The binder covered a mostly β-sheet face of the ATP synthase epsilon chain from Magnetococcus marinus, a hydrophobic patch bordered by charged residues and a proline-bearing loop.

Target sequence: MGVTVDLEVVTPEKLILSETVQLVTVPGSEGYFGVLSGHVPMISSLRSGVVRMGQGDDAVHLAVSKGFAEVRPDRVTLLVDRAVFGKKVDAAAVTKIRDAAQDELDGTPTESEEYETLRDKLDFANAQLAALEGELV

Starting minibinder, 67 residues: SELAKYFLEILFEVIINYDMTEKEILREMKMTRKQMASLDLGDPDDRATFAFGEHQLEVLEEKRRKL

This is the structural model for those sequences.
Amino acid sequence: MGVTVDLEVVTPEKLILSETVQLVTVPGSEGYFGVLSGHVPMISSLRSGVVRMGQGDDAVHLAVSKGFAEVRPDRVTLLVDRAVFGKKVDAAAVTKIRDAAQDELDGTPTESEEYETLRDKLDFANAQLAALEGELV
Amino acid sequence: SELAKYFLEILFEVIINYDMTEKEILREMKMTRKQMASLDLGDPDDRATFAFGEHQLEVLEEKRRKL
């Protein structure tokens, strides 16, 4: 009998998913961490990266932007700006976005607000490409 | 809407329980305003959600000032 946790991923525009999972791996700001049933309560900030639901060939990958994870023993809620399922990623379109963001970053002062916006765009594009490939970036 | 209410309620739990950076506070103020803008103020439940959002912005601003 498998022990499970309820995973919800919410953006300002929609509830992206609500699933029962045995394991979810999330891109914490300090590094990836896994959530199983019984995890201690915590709140963590998230960086752009890949959420992996499950293990092995049946794992589902979701690219997410920055946000927060609220972790409870039987529930995980991810509050993020954007999310895209890896298998829905248009690699050509996202690669163009990544390359354009990188080019703009190369000419942008690191202290500017434009730098942070471009960095976020680049990081989310990289997360999408990684989710398509089933990789944690 | 039910989504806007849910989003704001989860975010409020983050606000009161997590030591946010200034960048995080500013980002979430923007998101709170975005959720408030999506509401139909002709609907009583959405008016209540809007008021909750107004309170949340006050809490976020106070949190920012204490940094």

The binder's first helix lay across target V10, L79 and I43, and its second ran past target F68, K66 and P12. All structures and effects here were predicted by a model, and real binding may differ.

## Design 1: R27→M/K34→F

R27→M/K34→F likely made the binder much looser than the start. In the second helix, R27 had packed against the similarly charged target K66, and K34 had formed a salt bridge with target E13. The variant could not be placed reliably, and the cost of each swap stayed unknown.

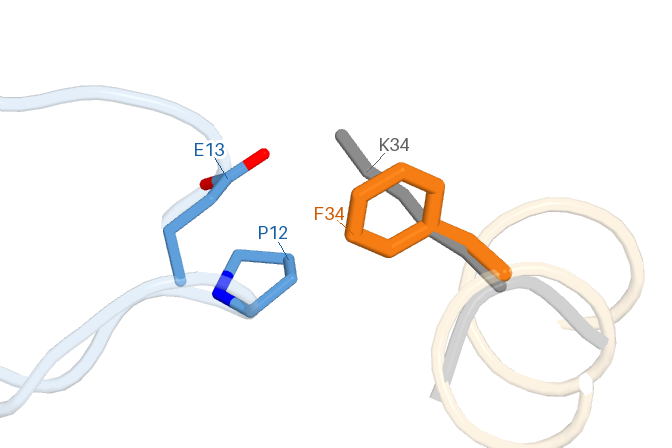
K34→F near target P12 and E13, with the old side chain gray, the new one orange and target residues blue. Here and below, any dashes link polar atoms that lie close in one sampled model; the description keeps to bonds found in a majority of the models.

## Design 2: R27→E

Predicted affinity for R27→E went down relative to the start. An acid might seem a better neighbour for target K66, but no dependable binding arrangement emerged. Repulsion from nearby target D81 was one possible reason.

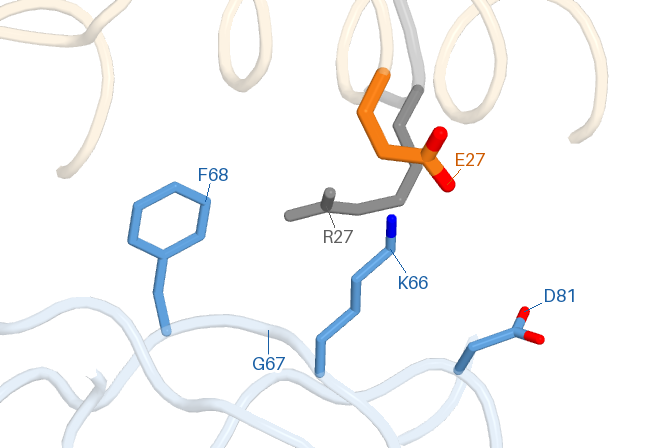
R27→E beside target K66, G67, F68 and D81.

## Design 3: Q35→T

Q35→T greatly improved predicted binding, and this design became the current lead. Threonine gave up glutamine's hydrogen bond to the backbone of target P12 but still packed against that proline. Binder F7 gained contact with target V10, binder M31 reached P12, and binder K34 formed a salt bridge with target D81. The shorter side chain probably let the second helix settle more snugly against the loop.

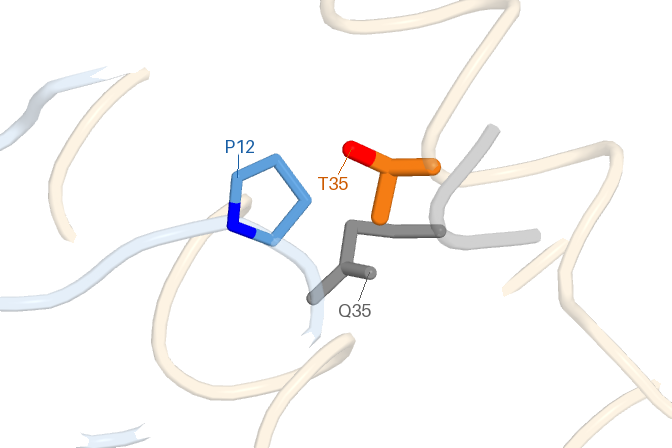
Q35→T next to target P12.

## Design 4: F7→D/L11→K

F7→D/L11→K was expected to give a far looser binder than the current lead. In the first helix, F7 had covered target V10, T11, P12 and L79, with L11 also against L79. The variant had no reliable placement, plausibly because burying charges on a hydrophobic patch is costly.

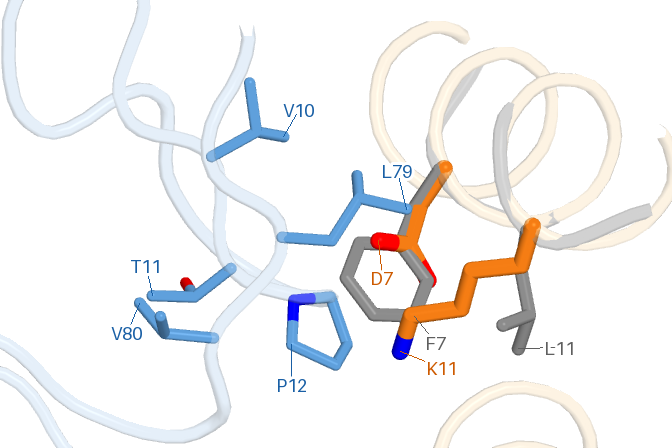
F7→D/L11→K laid onto the earlier pose, near target V10, P12 and L79.

## Design 5: R27→P/E28→I

Computed affinity fell with R27→P/E28→I. Proline hardly reached target K66, where arginine had packed. Isoleucine kept glutamate's contact with target F68, but binder M20 lost its own. Proline may have strained the second helix, though its effect was not isolated.

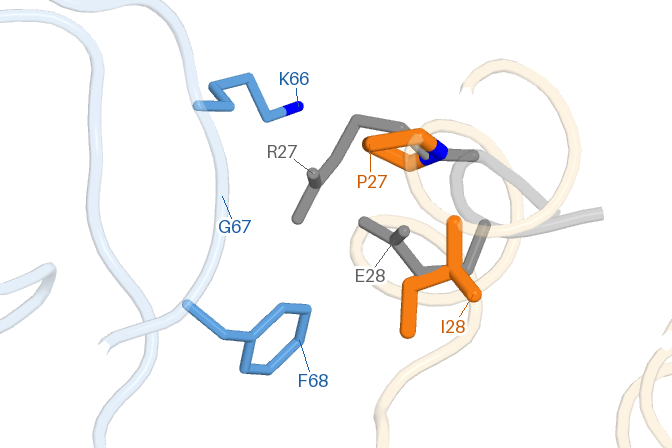
R27→P/E28→I alongside target K66, G67 and F68.

## Design 6: R27→K/E28→R

R27→K/E28→R sharply weakened modelled binding. The old residues had rested on target K66 and F68, respectively, and the new ones could not be positioned with confidence. Lysine preserved the charge at 27, but the reversal at 28 may have put too much positive charge near K66.

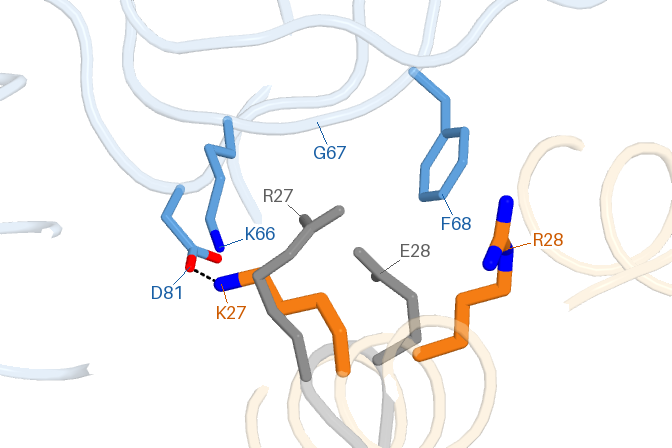
R27→K/E28→R near target K66, F68 and D81.

## Design 7: F7→W/Y18→N

F7→W/Y18→N likely loosened the binder a great deal. Binder F7 had sat between target P12 and L79, while Y18, in the binder's loop, had covered target I43, S45 and F68. No trustworthy complex emerged. Tryptophan could have been too bulky, asparagine too small and polar, or both.

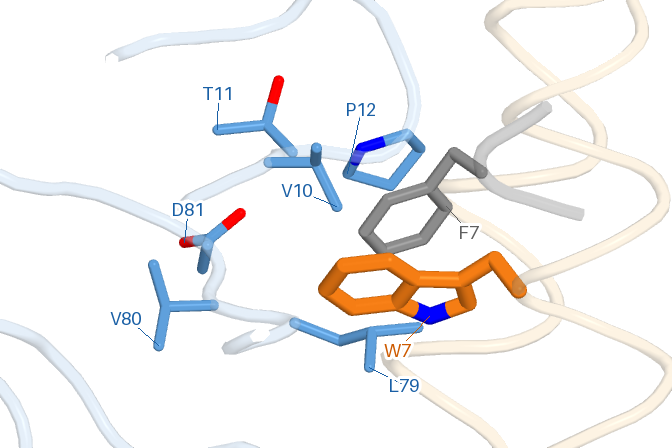
F7→W among target V10, P12, L79 and V80.

## Design 8: L3→M/E24→Q

Predicted affinity went up with L3→M/E24→Q, and both swaps joined T35 in the current lead. Near the binder's N-terminus, methionine touched target E13, K14 and L15, as leucine had. In the second helix, glutamine stayed on target F68 without glutamate's hydrogen bond to target S45.

Binder A4 gained a backbone-to-backbone hydrogen bond with target P12, and binder R27 gained salt bridges with target D81 and D120, while binder K34 lost its bridge to D81. The benefit may have come from this reseating, which neither swap could claim alone.

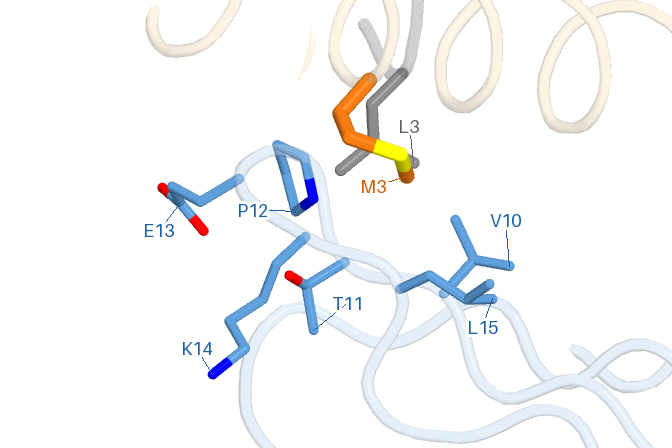
L3→M beside target E13, K14 and L15.

## Design 9: F7→Y/R27→D

F7→Y/R27→D weakened predicted binding severely. Tyrosine kept phenylalanine's contacts but brought a hydroxyl into largely nonpolar surroundings. Aspartate paired with target K66 in place of arginine's bridges to target D81 and D120, and binder E13 paired with target R72. The new salt bridges apparently could not offset the lost ones, the hydroxyl, or both.

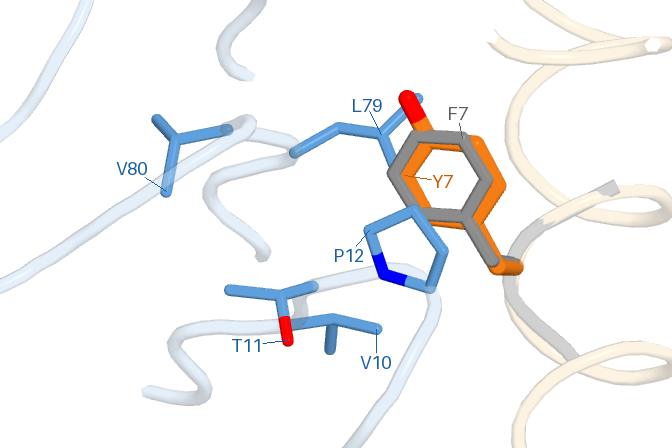
F7→Y among target V10, T11, P12 and L79.

## Design 10: A4→G/I10→V

A4→G/I10→V probably made a looser binder, by the model's estimate. Glycine lost alanine's backbone hydrogen bond to target P12, while valine retained isoleucine's contacts with target T77 and L79. Binder M3 slipped off target E13, although binder K34 paired with it and binder Y6 packed against target E8. Both new residues favor helices less, so the first helix may have become less steady.

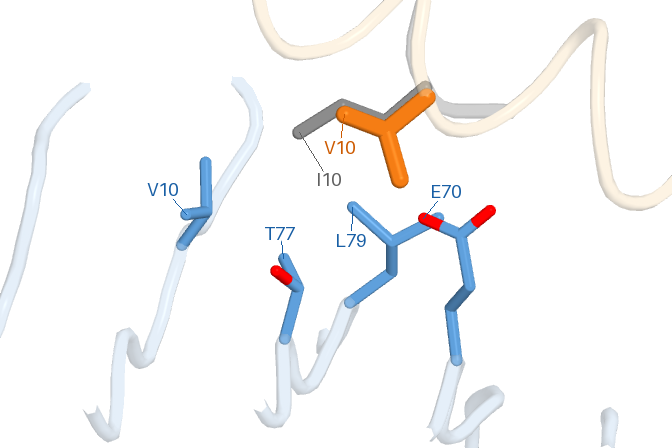
I10→V near target V10, E70, T77 and L79.

## Design 11: M3→L/Y6→R

Modelled affinity dropped steeply with M3→L/Y6→R. Leucine kept contact with target K14 and L15 but not E13. In the first helix, Y6 had hydrogen-bonded to target E8 and packed against target V10; arginine formed a salt bridge with E8, but left V10 and approached the positive target R75. Binder A4 also lost its backbone bond. Since leucine had served in earlier leads, arginine seemed the likelier main cause.

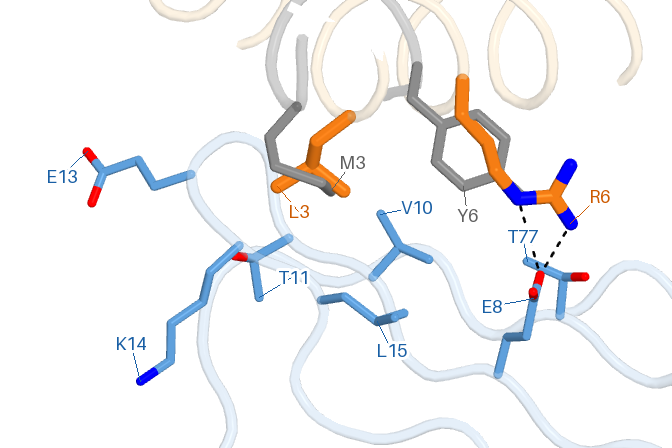
M3→L/Y6→R near target E8, V10, K14 and L15.

## Design 12: R27→M/K30→Q

R27→M/K30→Q weakened computed binding. Methionine lay against target K66, G67 and F68 but could not make arginine's salt bridges, a plausible cost. Binder position 30 only grazed the target, at E113 before and K66 after. The whole binder shifted, moving its Y18 from target F68 toward M42 and E70.

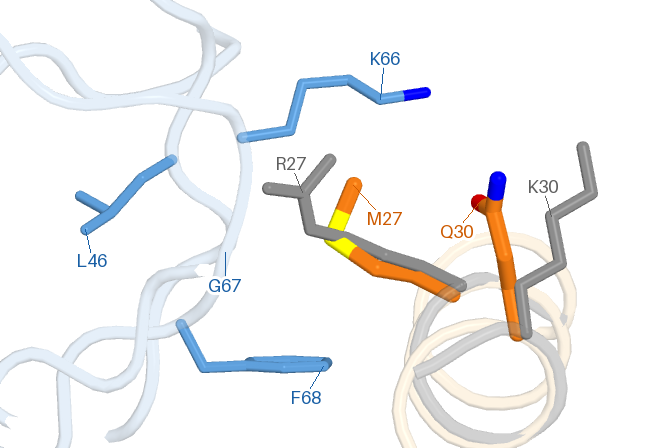
R27→M/K30→Q near target K66, G67 and F68, with the old binder laid onto the new pose.

## Design 13: V14→Y/R27→Y

V14→Y/R27→Y was predicted to leave the binder much looser. Y14 touched target I43 and F68, as valine had, and Y27 kept target K66 but lost the bridges to D81 and D120. Binder K34 picked up D81, but binder Y6 lost its hydrogen bond to target E8, and binder I10 and L11 came off target T77 and L79, respectively. Extra bulk at 14 may have lifted the first helix.

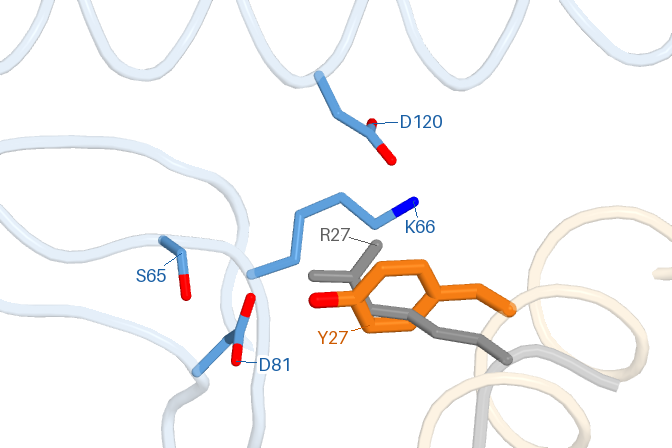
R27→Y among target S65, K66, D81 and D120.

## Design 14: F7→N/R27→Y

Expected affinity went far down with F7→N/R27→Y. The swaps removed both the ring that covered target P12 and L79 and the charge that paired with target D81 and D120. Either loss could have mattered, but the variant's placement was too uncertain to read new contacts.

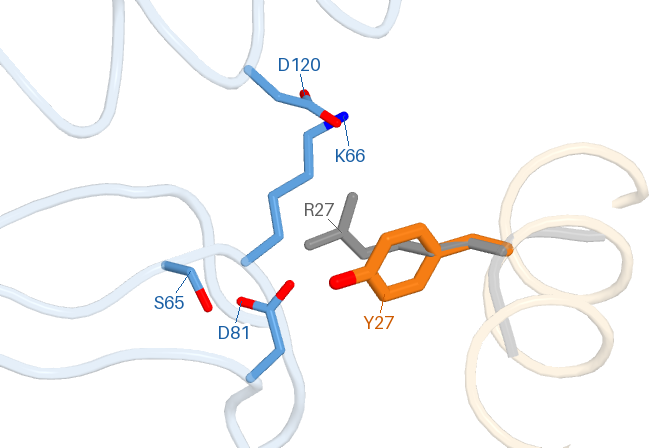
R27→Y laid onto the earlier pose, near target K66, D81 and D120.

## Design 15: I10→K/E28→A

I10→K/E28→A improved predicted binding, and both swaps were carried into the current lead. Lysine kept isoleucine's contact with target L79, lost T77 and sat near the positive target R75. Alanine stayed against target F68. As the binder shifted, its F7, L11 and V14 gained target V80, F68 and E70, respectively, while its V14 and Y18 left F68 and its R27 lost target D120. Removing an acid from beside F68 may have helped, but these mixed changes did not settle the cause.

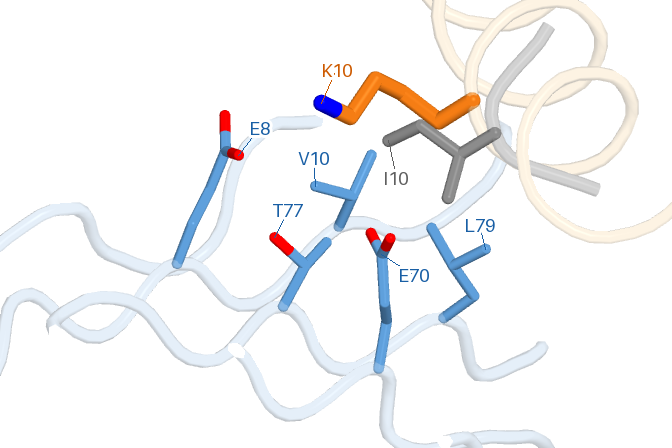
I10→K near target E8, E70, T77 and L79.

## Design 16: M3→W/T35→W

M3→W/T35→W likely made the binder looser than the current lead. W3 kept methionine's contacts. W35 stayed on target P12, added target E13 and D81, and hydrogen-bonded to D81, which also paired with binder K34. The added contacts did not explain the decline, though crowding at the loop was possible.

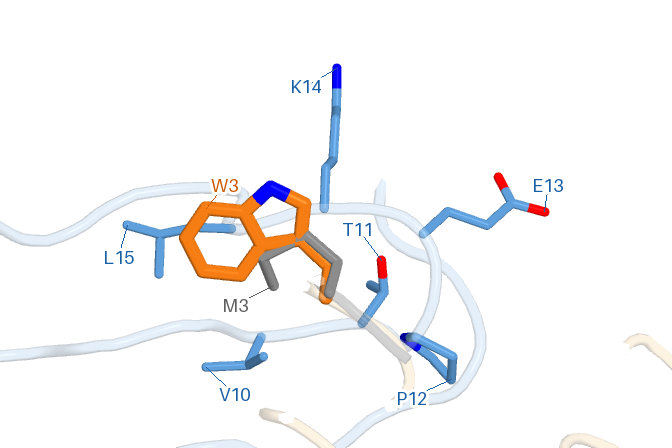
M3→W beside target E13, K14 and L15.

## The best design

Design 15 ranked best, with far stronger predicted binding than the start. It carried L3→M/I10→K/E24→Q/E28→A/Q35→T.

Final sequence: SEMAKYFLEKLFEVIINYDMTEKQILRAMKMTRKTMASLDLGDPDDRATFAFGEHQLEVLEEKRRKL

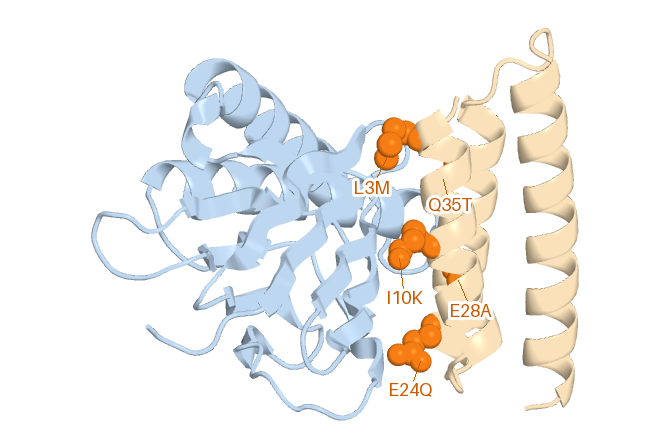
The final complex, with the target pale blue, the binder pale orange and side chains that differ from the start as orange spheres.

## What this target wanted

The predictions favored a hydrophobic centre. In the confidently modelled final interface, binder F7 sat among target V10, T11, P12, L79 and V80, binder L11 spanned target L79 and F68, and binder M20, Q24, A28 and M31 surrounded F68. Binder V14 and Y18 covered target I43, and binder M3 lay along target E13 to L15. Hydrogen bonds ran from binder A4, Y6, Y18 and Q24 to target P12, E8, E70 and S45, respectively.

The clearest preferences, from single swaps, were compact threonine over glutamine at binder position 35 and arginine over glutamate at 27, where it finally paired with target D81. Every design replacing R27 or F7 fared worse, even with lysine or tyrosine, although F7 was never changed alone. Paired swaps more tentatively favored methionine at 3 and neutral glutamine and alanine at 24 and 28, and tolerated lysine at 10. They argued against charges at 7 and 11, arginine at 6 or 28, asparagine at 18, large aromatics at 3, 14 and 35, and glycine or proline within the contacting helices.